# Substitutions in a minibinder against a MarR family regulator

The target is a MarR family transcriptional regulator from Pyrodictiaceae, and the sequence used here may be a single domain of it.

Target sequence: MFFKTKTWRNLPLEYLILEELERRGGRARDSELYEAISGQTSATFAELLKALMKLEMQGLVEVIVVKEDVREVRLARQTR

Starting minibinder, 78 residues: NSSFFSLEEESEAEIVERIKRKLYRWINWIESLSGDNEVIKEKARQFRYKVATSGSAKELYKLLEEFMEYFLEVLEQQ

Structure prediction before any mutation:
Amino acid sequence: MFFKTKTWRNLPLEYLILEELERRGGRARDSELYEAISGQTSATFAELLKALMKLEMQGLVEVIVVKEDVREVRLARQTR
Amino acid sequence: NSSFFSLEEESEAEIVERIKRKLYRWINWIESLSGDNEVIKEKARQFRYKVATSGSAKELYKLLEEFMEYFLEVLEQQ
């Protein structure tokens, strides 16, 4: 039983985003990510974008434009 | 010239192109989130121009840091 309070509120947004992407098979729309993350933390949309920028600059995700106003975030590599 | 490094190593031009592509996509995304904000549109144009005229990866990384800092401030005010 390790669902104690130890880490459930202190995880960085970057980690929550990566975990959510993995749960979805390696990709998710930006709106899906925002809804999932905002239900788990009090992060603002600006904080979410900052985390996504960091992840893409680190080479961990890619942001793809799927349609004119729809973006999809993908894990850069799903190996391991 | 490039025969010396024909494998696994990206040339500086290839690195520059890859970084430019990432920067253009982020600029486009931020602009789309701003709707019709004229100030943000003008800044986006200025950043695109600086990216287009840059020829080194070091310059592009500096532009990237400036871009992130500027747009993070703007987004936090919304």
């Amino acid at each position: 039983m390790f669902f104690k309070t130890k880490t459930w509120r202190n995880l960085p947004l970057e980690y929550l985003i990566l975990e959510e992407l993995e749960r979805r098979g390696g990709r998710a729309r930006d709106s899906e990510l925002y809804e999932a993350i905002s239900g788990q933390t009090s992060a603002t949309f600006a904080e979410l974008l900052k985390a996504l920028m960091k992840l893409e600059m680190q080479g961990l995700v890619e942001v793809i434009v799927v349609k004119e106003d729809v973006r999809e975030v993908r894990l850069a590599r799903q190996t391991r | 010239n490039s025969s010396f490094f024909s494998l696994e190593e990206e040339s500086e031009a290839e690195i520059v192109e890859r970084i430019k592509r990432k920067l253009y996509r982020w600029i486009n995304w931020i602009e789309s989130l701003s709707g019709d904000n004229e100030v943000i549109k003008e800044k986006a144009r200025q950043f695109r121009y600086k990216v287009a005229t840059s020829g080194s990866a070091k310059e592009l990384y500096k532009l990237l840091e400036e871009f992130m800092e500027y747009f993070l401030e703007v987004l936090e005010q919304q």

The site is a target helix running from Phe45 to Gln58, together with nearby strand and loop residues. It mixes nonpolar side chains (Leu49, Leu52, Met53, Met57, Val63) with charged ones (Lys50, Lys54, Glu56, Arg71). The starting binder meets it with Arg25, Trp26, Trp29 and Ile30 from helix 1, and Leu64, Met68 and Leu72 from helix 3.

All structures and effects on binding described here come from modelling and scoring, not from experiment. Every substitution is in the binder, and each variant is built on and compared with the best design so far.

## Variant 1: Ser54→Ala

Binder Ser54 sits in a loop and makes no lasting contact with the target. Predicted affinity is essentially unchanged. Alanine makes no lasting contact either, which probably explains the neutral result, and the starting design stays.

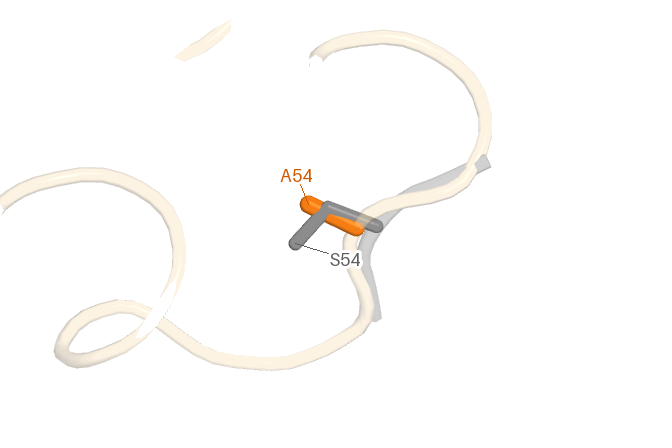
Ser54→Ala, with the old side chain gray and the new one orange; target residues, blue in the close-ups, are too distant to appear here. In every panel, a dashed line is a polar contact in that particular model; the description keeps to bonds found in a majority of the models.

## Variant 2: Leu64→Arg + Leu75→Met

In helix 3, Leu64 rests against target Met57, while Leu75 grazes target Ala46 and Leu49. The modelled interface deteriorates, and the pair is dropped. The variant has no reliable placement on the target. A charge beside Met57 may be unfavorable, but this variant cannot separate the two effects.

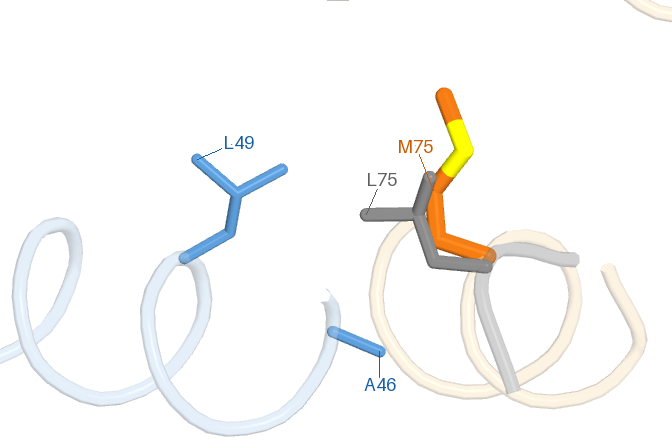
Leu75→Met, overlaid on the earlier pose beside target Ala46 and Leu49.

## Variant 3: Leu72→Arg

Leu72, in helix 3, lies against target Lys50. Predicted affinity rises sharply, and this becomes the best design so far. Arg72 only brushes target Ala46, but the binder shifts and its Glu65 gains a salt bridge to target Lys50. The benefit therefore seems indirect: replacing the leucine may favor a pose that gives the lysine an acidic partner.

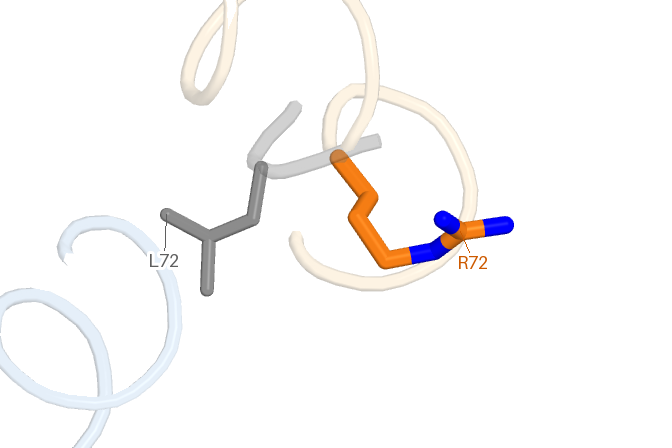
Leu72→Arg, with the old binder overlaid on the new pose and no target residue near enough to draw.

## Variant 4: Ser6→Asp

Ser6 lies in a loop near the binder's N terminus and has no stable target partner. The variant is about equal by the score and is not kept. Aspartate also finds no partner, so its charge probably matters little here.

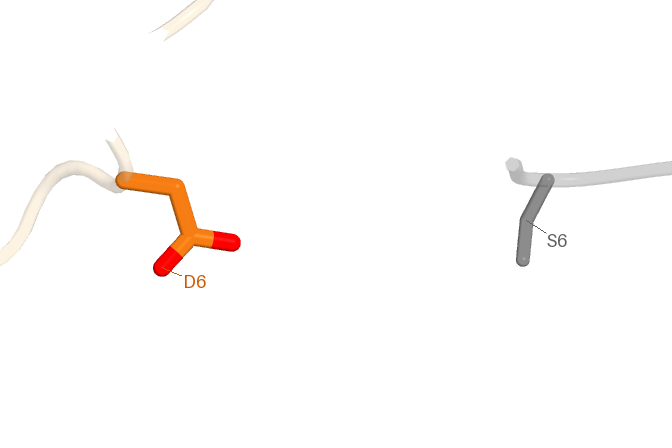
Ser6→Asp, with no target residue close enough to show.

## Variant 5: Leu60→Arg + Phe67→Met

Helix 3 residue Leu60 lightly touches target Met57, and Phe67 sits against target Met53. The pair is expected to hurt binding badly. No dependable pose emerges to show new contacts. Losing the aromatic ring at Met53, adding a charge near Met57, or both could be responsible.

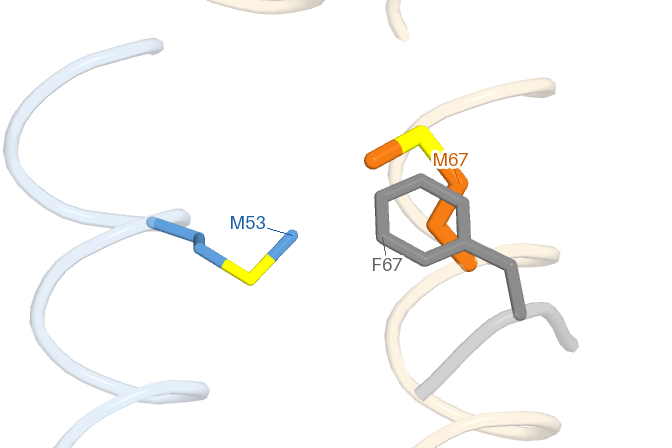
Phe67→Met beside target Met53.

## Variant 6: Leu64→Glu + Glu76→Ile

Leu64 now nestles among target Met53, Lys54 and Met57. Glu76, late in helix 3, hydrogen-bonds to target Thr44 and touches Ala46. Predicted affinity falls steeply, and the binder's placement becomes uncertain. A carboxylate between methionines is plausibly costly to bury, and an isoleucine side chain cannot form the hydrogen bond.

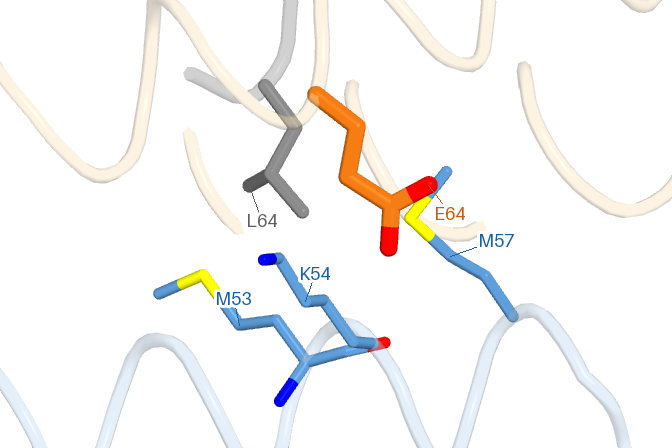
Leu64→Glu, overlaid on the earlier pose with target Met53, Lys54 and Met57.

## Variant 7: Tyr61→Glu + Leu75→Phe

Along helix 3, Tyr61 covers target Met57 and Gln58, and Leu75 contacts target Ala46 and Leu49. The variant is far inferior by the score. Without a trustworthy pose, the reasons are tentative: glutamate removes an aromatic surface, and phenylalanine may be too bulky for the leucine's space.

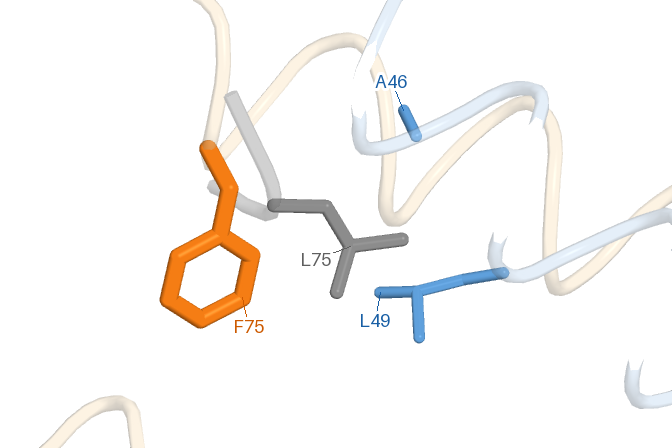
Leu75→Phe, overlaid on the earlier pose with target Ala46 and Leu49.

## Variant 8: Leu60→His + Leu64→Phe

Leu60 skims target Met57, while Leu64 touches target Met53, Lys54 and Met57. The modelled interface deteriorates severely. His60 has no steady partner, and Phe64 keeps only the methionines. The binder shifts, bringing its Met68 to target Lys54, its Phe71 to Leu49 and its Glu69 into a salt bridge with Lys50. Binder Glu65, however, loses its bridges to target Lys50 and Lys54. The larger ring may force this less favorable arrangement, though His60 could contribute.

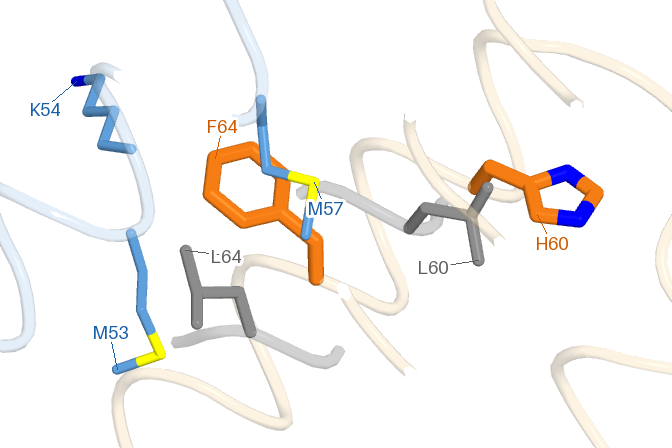
Leu60→His + Leu64→Phe with target Met53, Lys54 and Met57.

## Variant 9: Lys22→Tyr + Tyr61→Ile

Lys22, in helix 1, leans on target Glu56, and Tyr61 lies over target Met57 and Gln58. A large fall in predicted affinity follows, and the complex cannot be modelled with confidence. Isoleucine may lack the reach of Tyr61, or the new tyrosine may crowd the target helix.

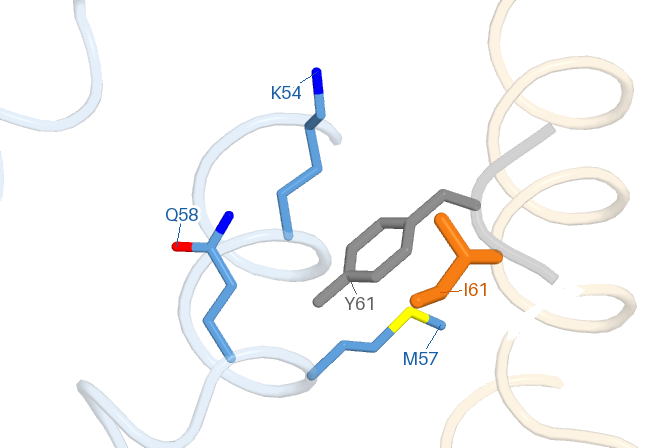
Tyr61→Ile near target Lys54, Met57 and Gln58.

## Variant 10: Leu64→Val

Leu64 spans target Met53, Lys54 and Met57. Shortening it is expected to hurt binding. Val64 still meets both methionines but loses Lys54. Nonpolar character alone seems insufficient, perhaps because valine has less reach and suits a helix less well.

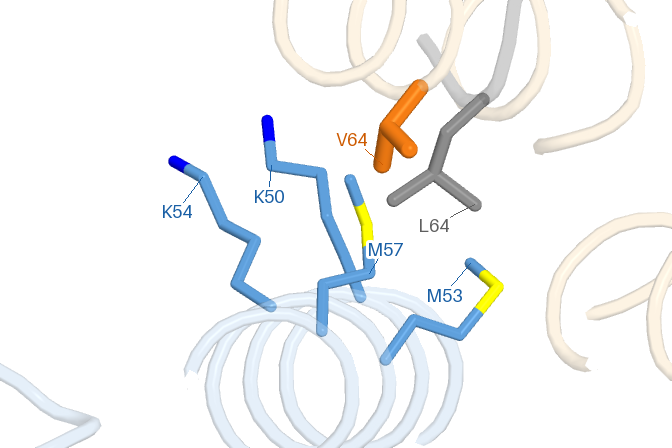
Leu64→Val with target Lys50, Met53, Lys54 and Met57.

## Variant 11: Ile19→Val + Phe67→Tyr

Ile19 in helix 1 contacts target Met57, and Phe67 in helix 3 contacts target Met53. By the score, the result is much inferior, and its pose is unresolved. The substitutions only remove a methyl group and add a hydroxyl, which suggests that the fit around at least one of them is exacting.

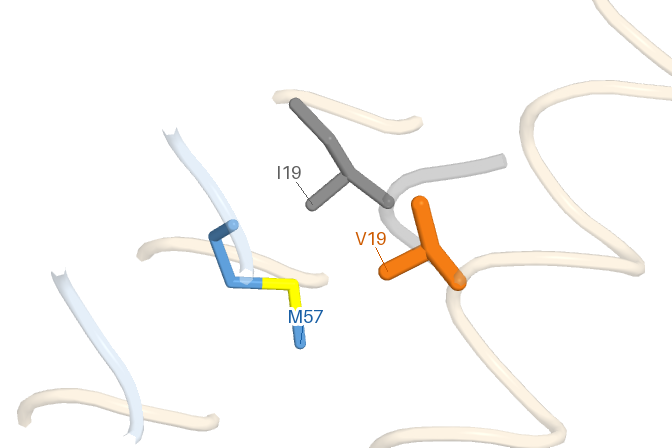
Ile19→Val beside target Met57.

## Variant 12: Glu65→Gln + Leu75→Ile

Glu65, in helix 3, forms salt bridges with target Lys50 and Lys54, while Leu75 meets target Ala46 and Leu49. Predicted affinity falls a long way. The neutral Gln65 holds no steady contact, Ile75 retains only Ala46, and binder Leu23 leaves target Met57. Lost charge pairing and looser packing may both contribute.

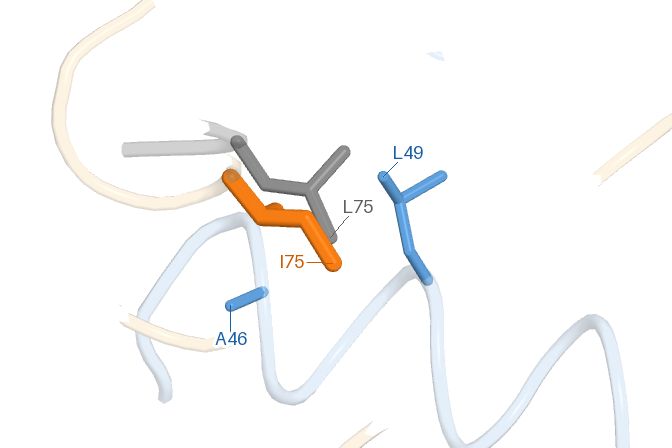
Leu75→Ile with target Ala46 and Leu49.

## Variant 13: Leu75→Met

Leu75, resting against target Ala46 and Leu49, is now changed alone. The modelled interface deteriorates greatly, leaving no credible pose. The site may prefer leucine's compact, branched shape to a longer, flexible chain.

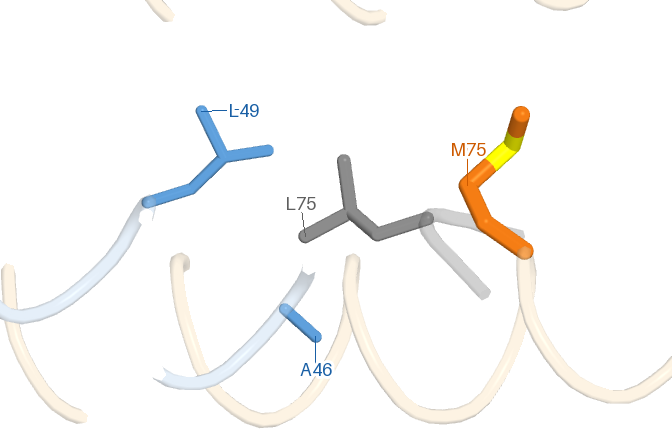
Leu75→Met, superimposed on the earlier pose next to target Ala46 and Leu49.

## Variant 14: Leu60→Ile + Glu76→Asn

Leu60 is at the fringe of target Met57, and Glu76 hydrogen-bonds to target Thr44 and touches Ala46. Together the substitutions are expected to hurt binding heavily. Ile60 makes no stable contact, and Asn76 only grazes Thr44 and Ala46.

The pose shifts so that binder Lys22, Met68 and Phe71 reach target Met57, Lys54 and Leu49, respectively. Meanwhile, binder Tyr61 loses target Met57, and Leu64 loses target Met53 and Lys54. That loss of central packing probably outweighs the gains.

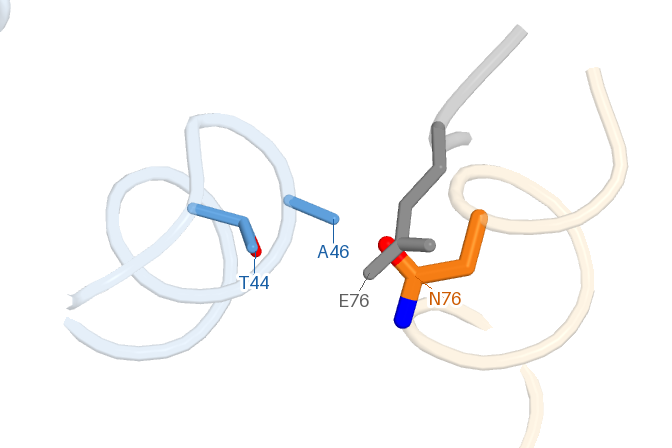
Glu76→Asn near target Thr44 and Ala46.

## Variant 15: Lys22→Leu + Met68→Lys

Lys22 contacts target Glu56, and Met68, in helix 3, lies across target Lys50 and Met53. Predicted affinity falls sharply. The binder adopts a different pose, with Leu22 still at Glu56 and Lys68 against target Met53 and Met57. A positive charge near Lys50, in a largely nonpolar patch, is a plausible cause, although it is not tested alone.

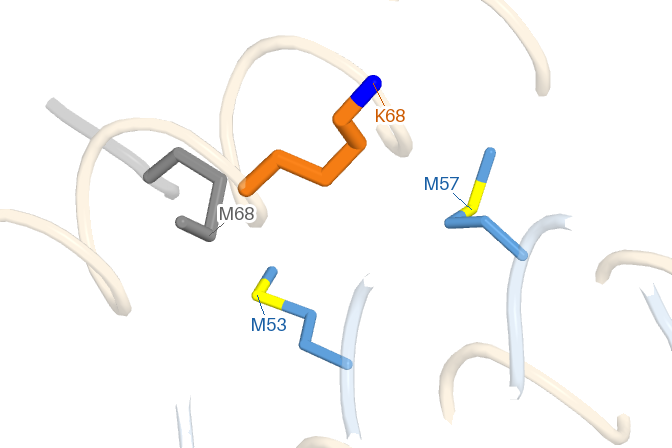
Met68→Lys with target Met53 and Met57, the old binder overlaid on the new pose.

## Variant 16: Lys22→Val + Glu76→Asn

Lys22 lies alongside target Glu56, and Glu76 engages target Thr44 and Ala46. The modelled interface improves, so both substitutions join Arg72 in the best design so far. Val22 touches target Glu56 and Met57, while Asn76 hydrogen-bonds to the backbone of target Phe45 and Ala46. Binder Trp26, Met68 and Leu75 gain target Leu52, Ala46 and Phe45, respectively, though Trp29 loses target Leu49.

Valine may extend the nonpolar cover over Met57, and asparagine's short amide may suit the start of the target helix. Asn76 lacks these bonds in variant 14, so any benefit from it appears to depend on context.

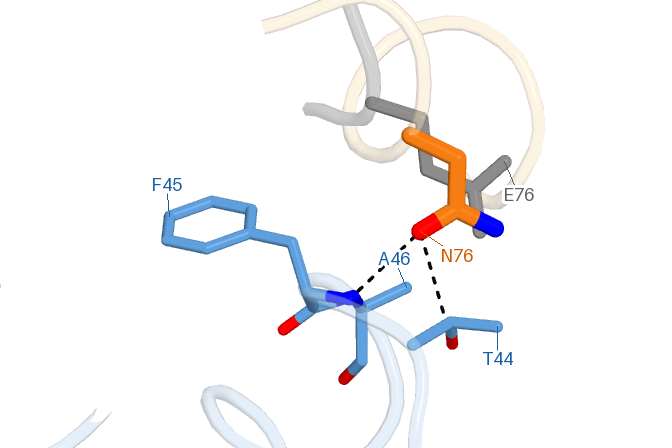
Glu76→Asn with target Thr44, Phe45 and Ala46.

## Variant 17: Phe71→Met

Binder Phe71, in helix 3, has no persistent contact with the target. The variant proves far inferior by the score and cannot be placed reliably. Target contacts do not explain this. The ring may instead support the binder's fold or its neighboring interface side chains.

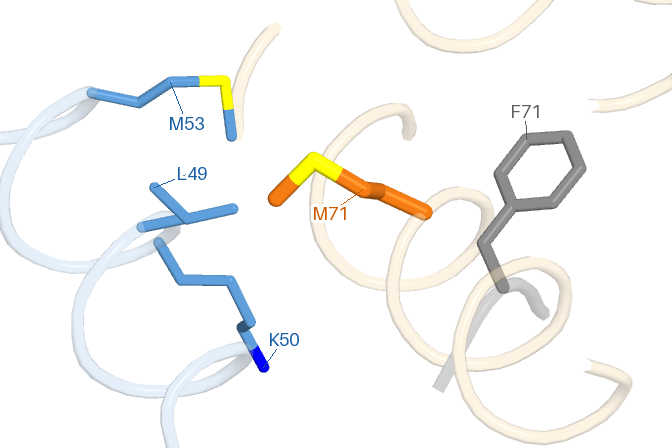
Phe71→Met with target Leu49, Lys50 and Met53.

## Variant 18: Phe5→Ile + Arg25→Lys

Loop residue Phe5 has no steady target partner, whereas Arg25 in helix 1 forms a salt bridge with target Glu56 and touches Val63. Predicted affinity holds about level, and the pair is not kept. Ile5 remains unengaged, and Lys25 keeps the bridge while hydrogen-bonding to the Val63 backbone. Binder Gln78 gains target Phe45 as Trp29 loses it, Trp26 loses target Leu52, and Glu65 loses its bridge to target Lys54. Keeping the positive charge probably makes the exchange tolerable.

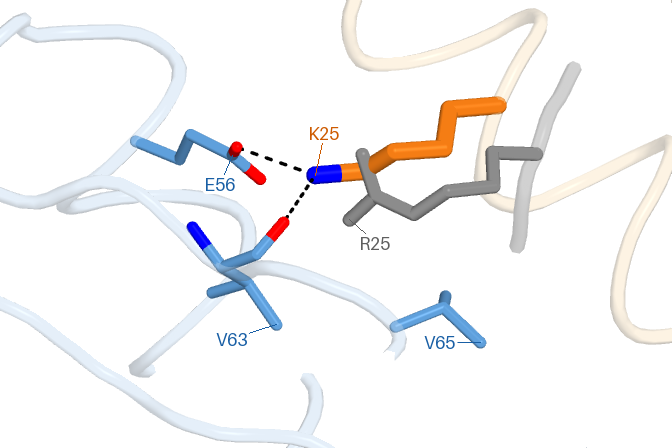
Arg25→Lys with target Glu56, Val63 and Val65.

## The resulting design

The best design overall is variant 16, carrying Lys22→Val + Leu72→Arg + Glu76→Asn. It is far superior to the start by the score, and its interface is predicted with confidence.

Final sequence: NSSFFSLEEESEAEIVERIKRVLYRWINWIESLSGDNEVIKEKARQFRYKVATSGSAKELYKLLEEFMEYFREVLNQQ

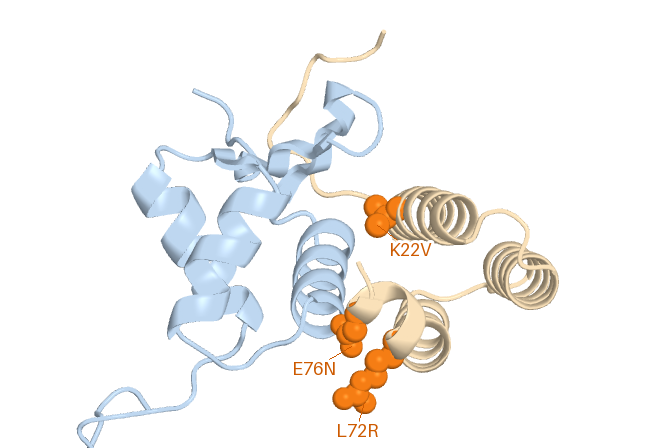
The final complex, with the target pale blue, the binder pale orange and side chains that differ from the start as orange spheres.

## What this target wants from a binder

The predictions favor close nonpolar cover along the target helix. Binder Ile19, Val22, Leu23, Tyr61 and Leu64 surround target Met57, while binder Trp26, Leu64, Phe67 and Met68 enclose target Met53. Binder Trp29 and Leu75 extend the cover to target Phe45. Single substitutions support leucine at binder positions 64 and 75, and phenylalanine in an apparently supporting role at 71. The case for the other nonpolar residues rests on contacts or paired substitutions.

Around this patch, the favored models pair a positive side chain at binder position 25 with target Glu56, and a glutamate at 65 with target Lys50 and Lys54. Arginine is preferred to leucine at 72, seemingly through its effect on the pose. Binder Arg18 and Asn76 hold the backbone at opposite ends of the target helix, with Asn76 favored alongside Val22.

The changes tried at binder loop positions 5, 6 and 54 appear to matter little. The predictions argue against charges at 64 or 68, neutralizing Glu65, and replacing Leu60, Tyr61 or Phe67, although all of these come from paired substitutions. They also caution against treating nonpolar side chains as interchangeable, since even conservative replacements at 64, 71 and 75 lower predicted affinity.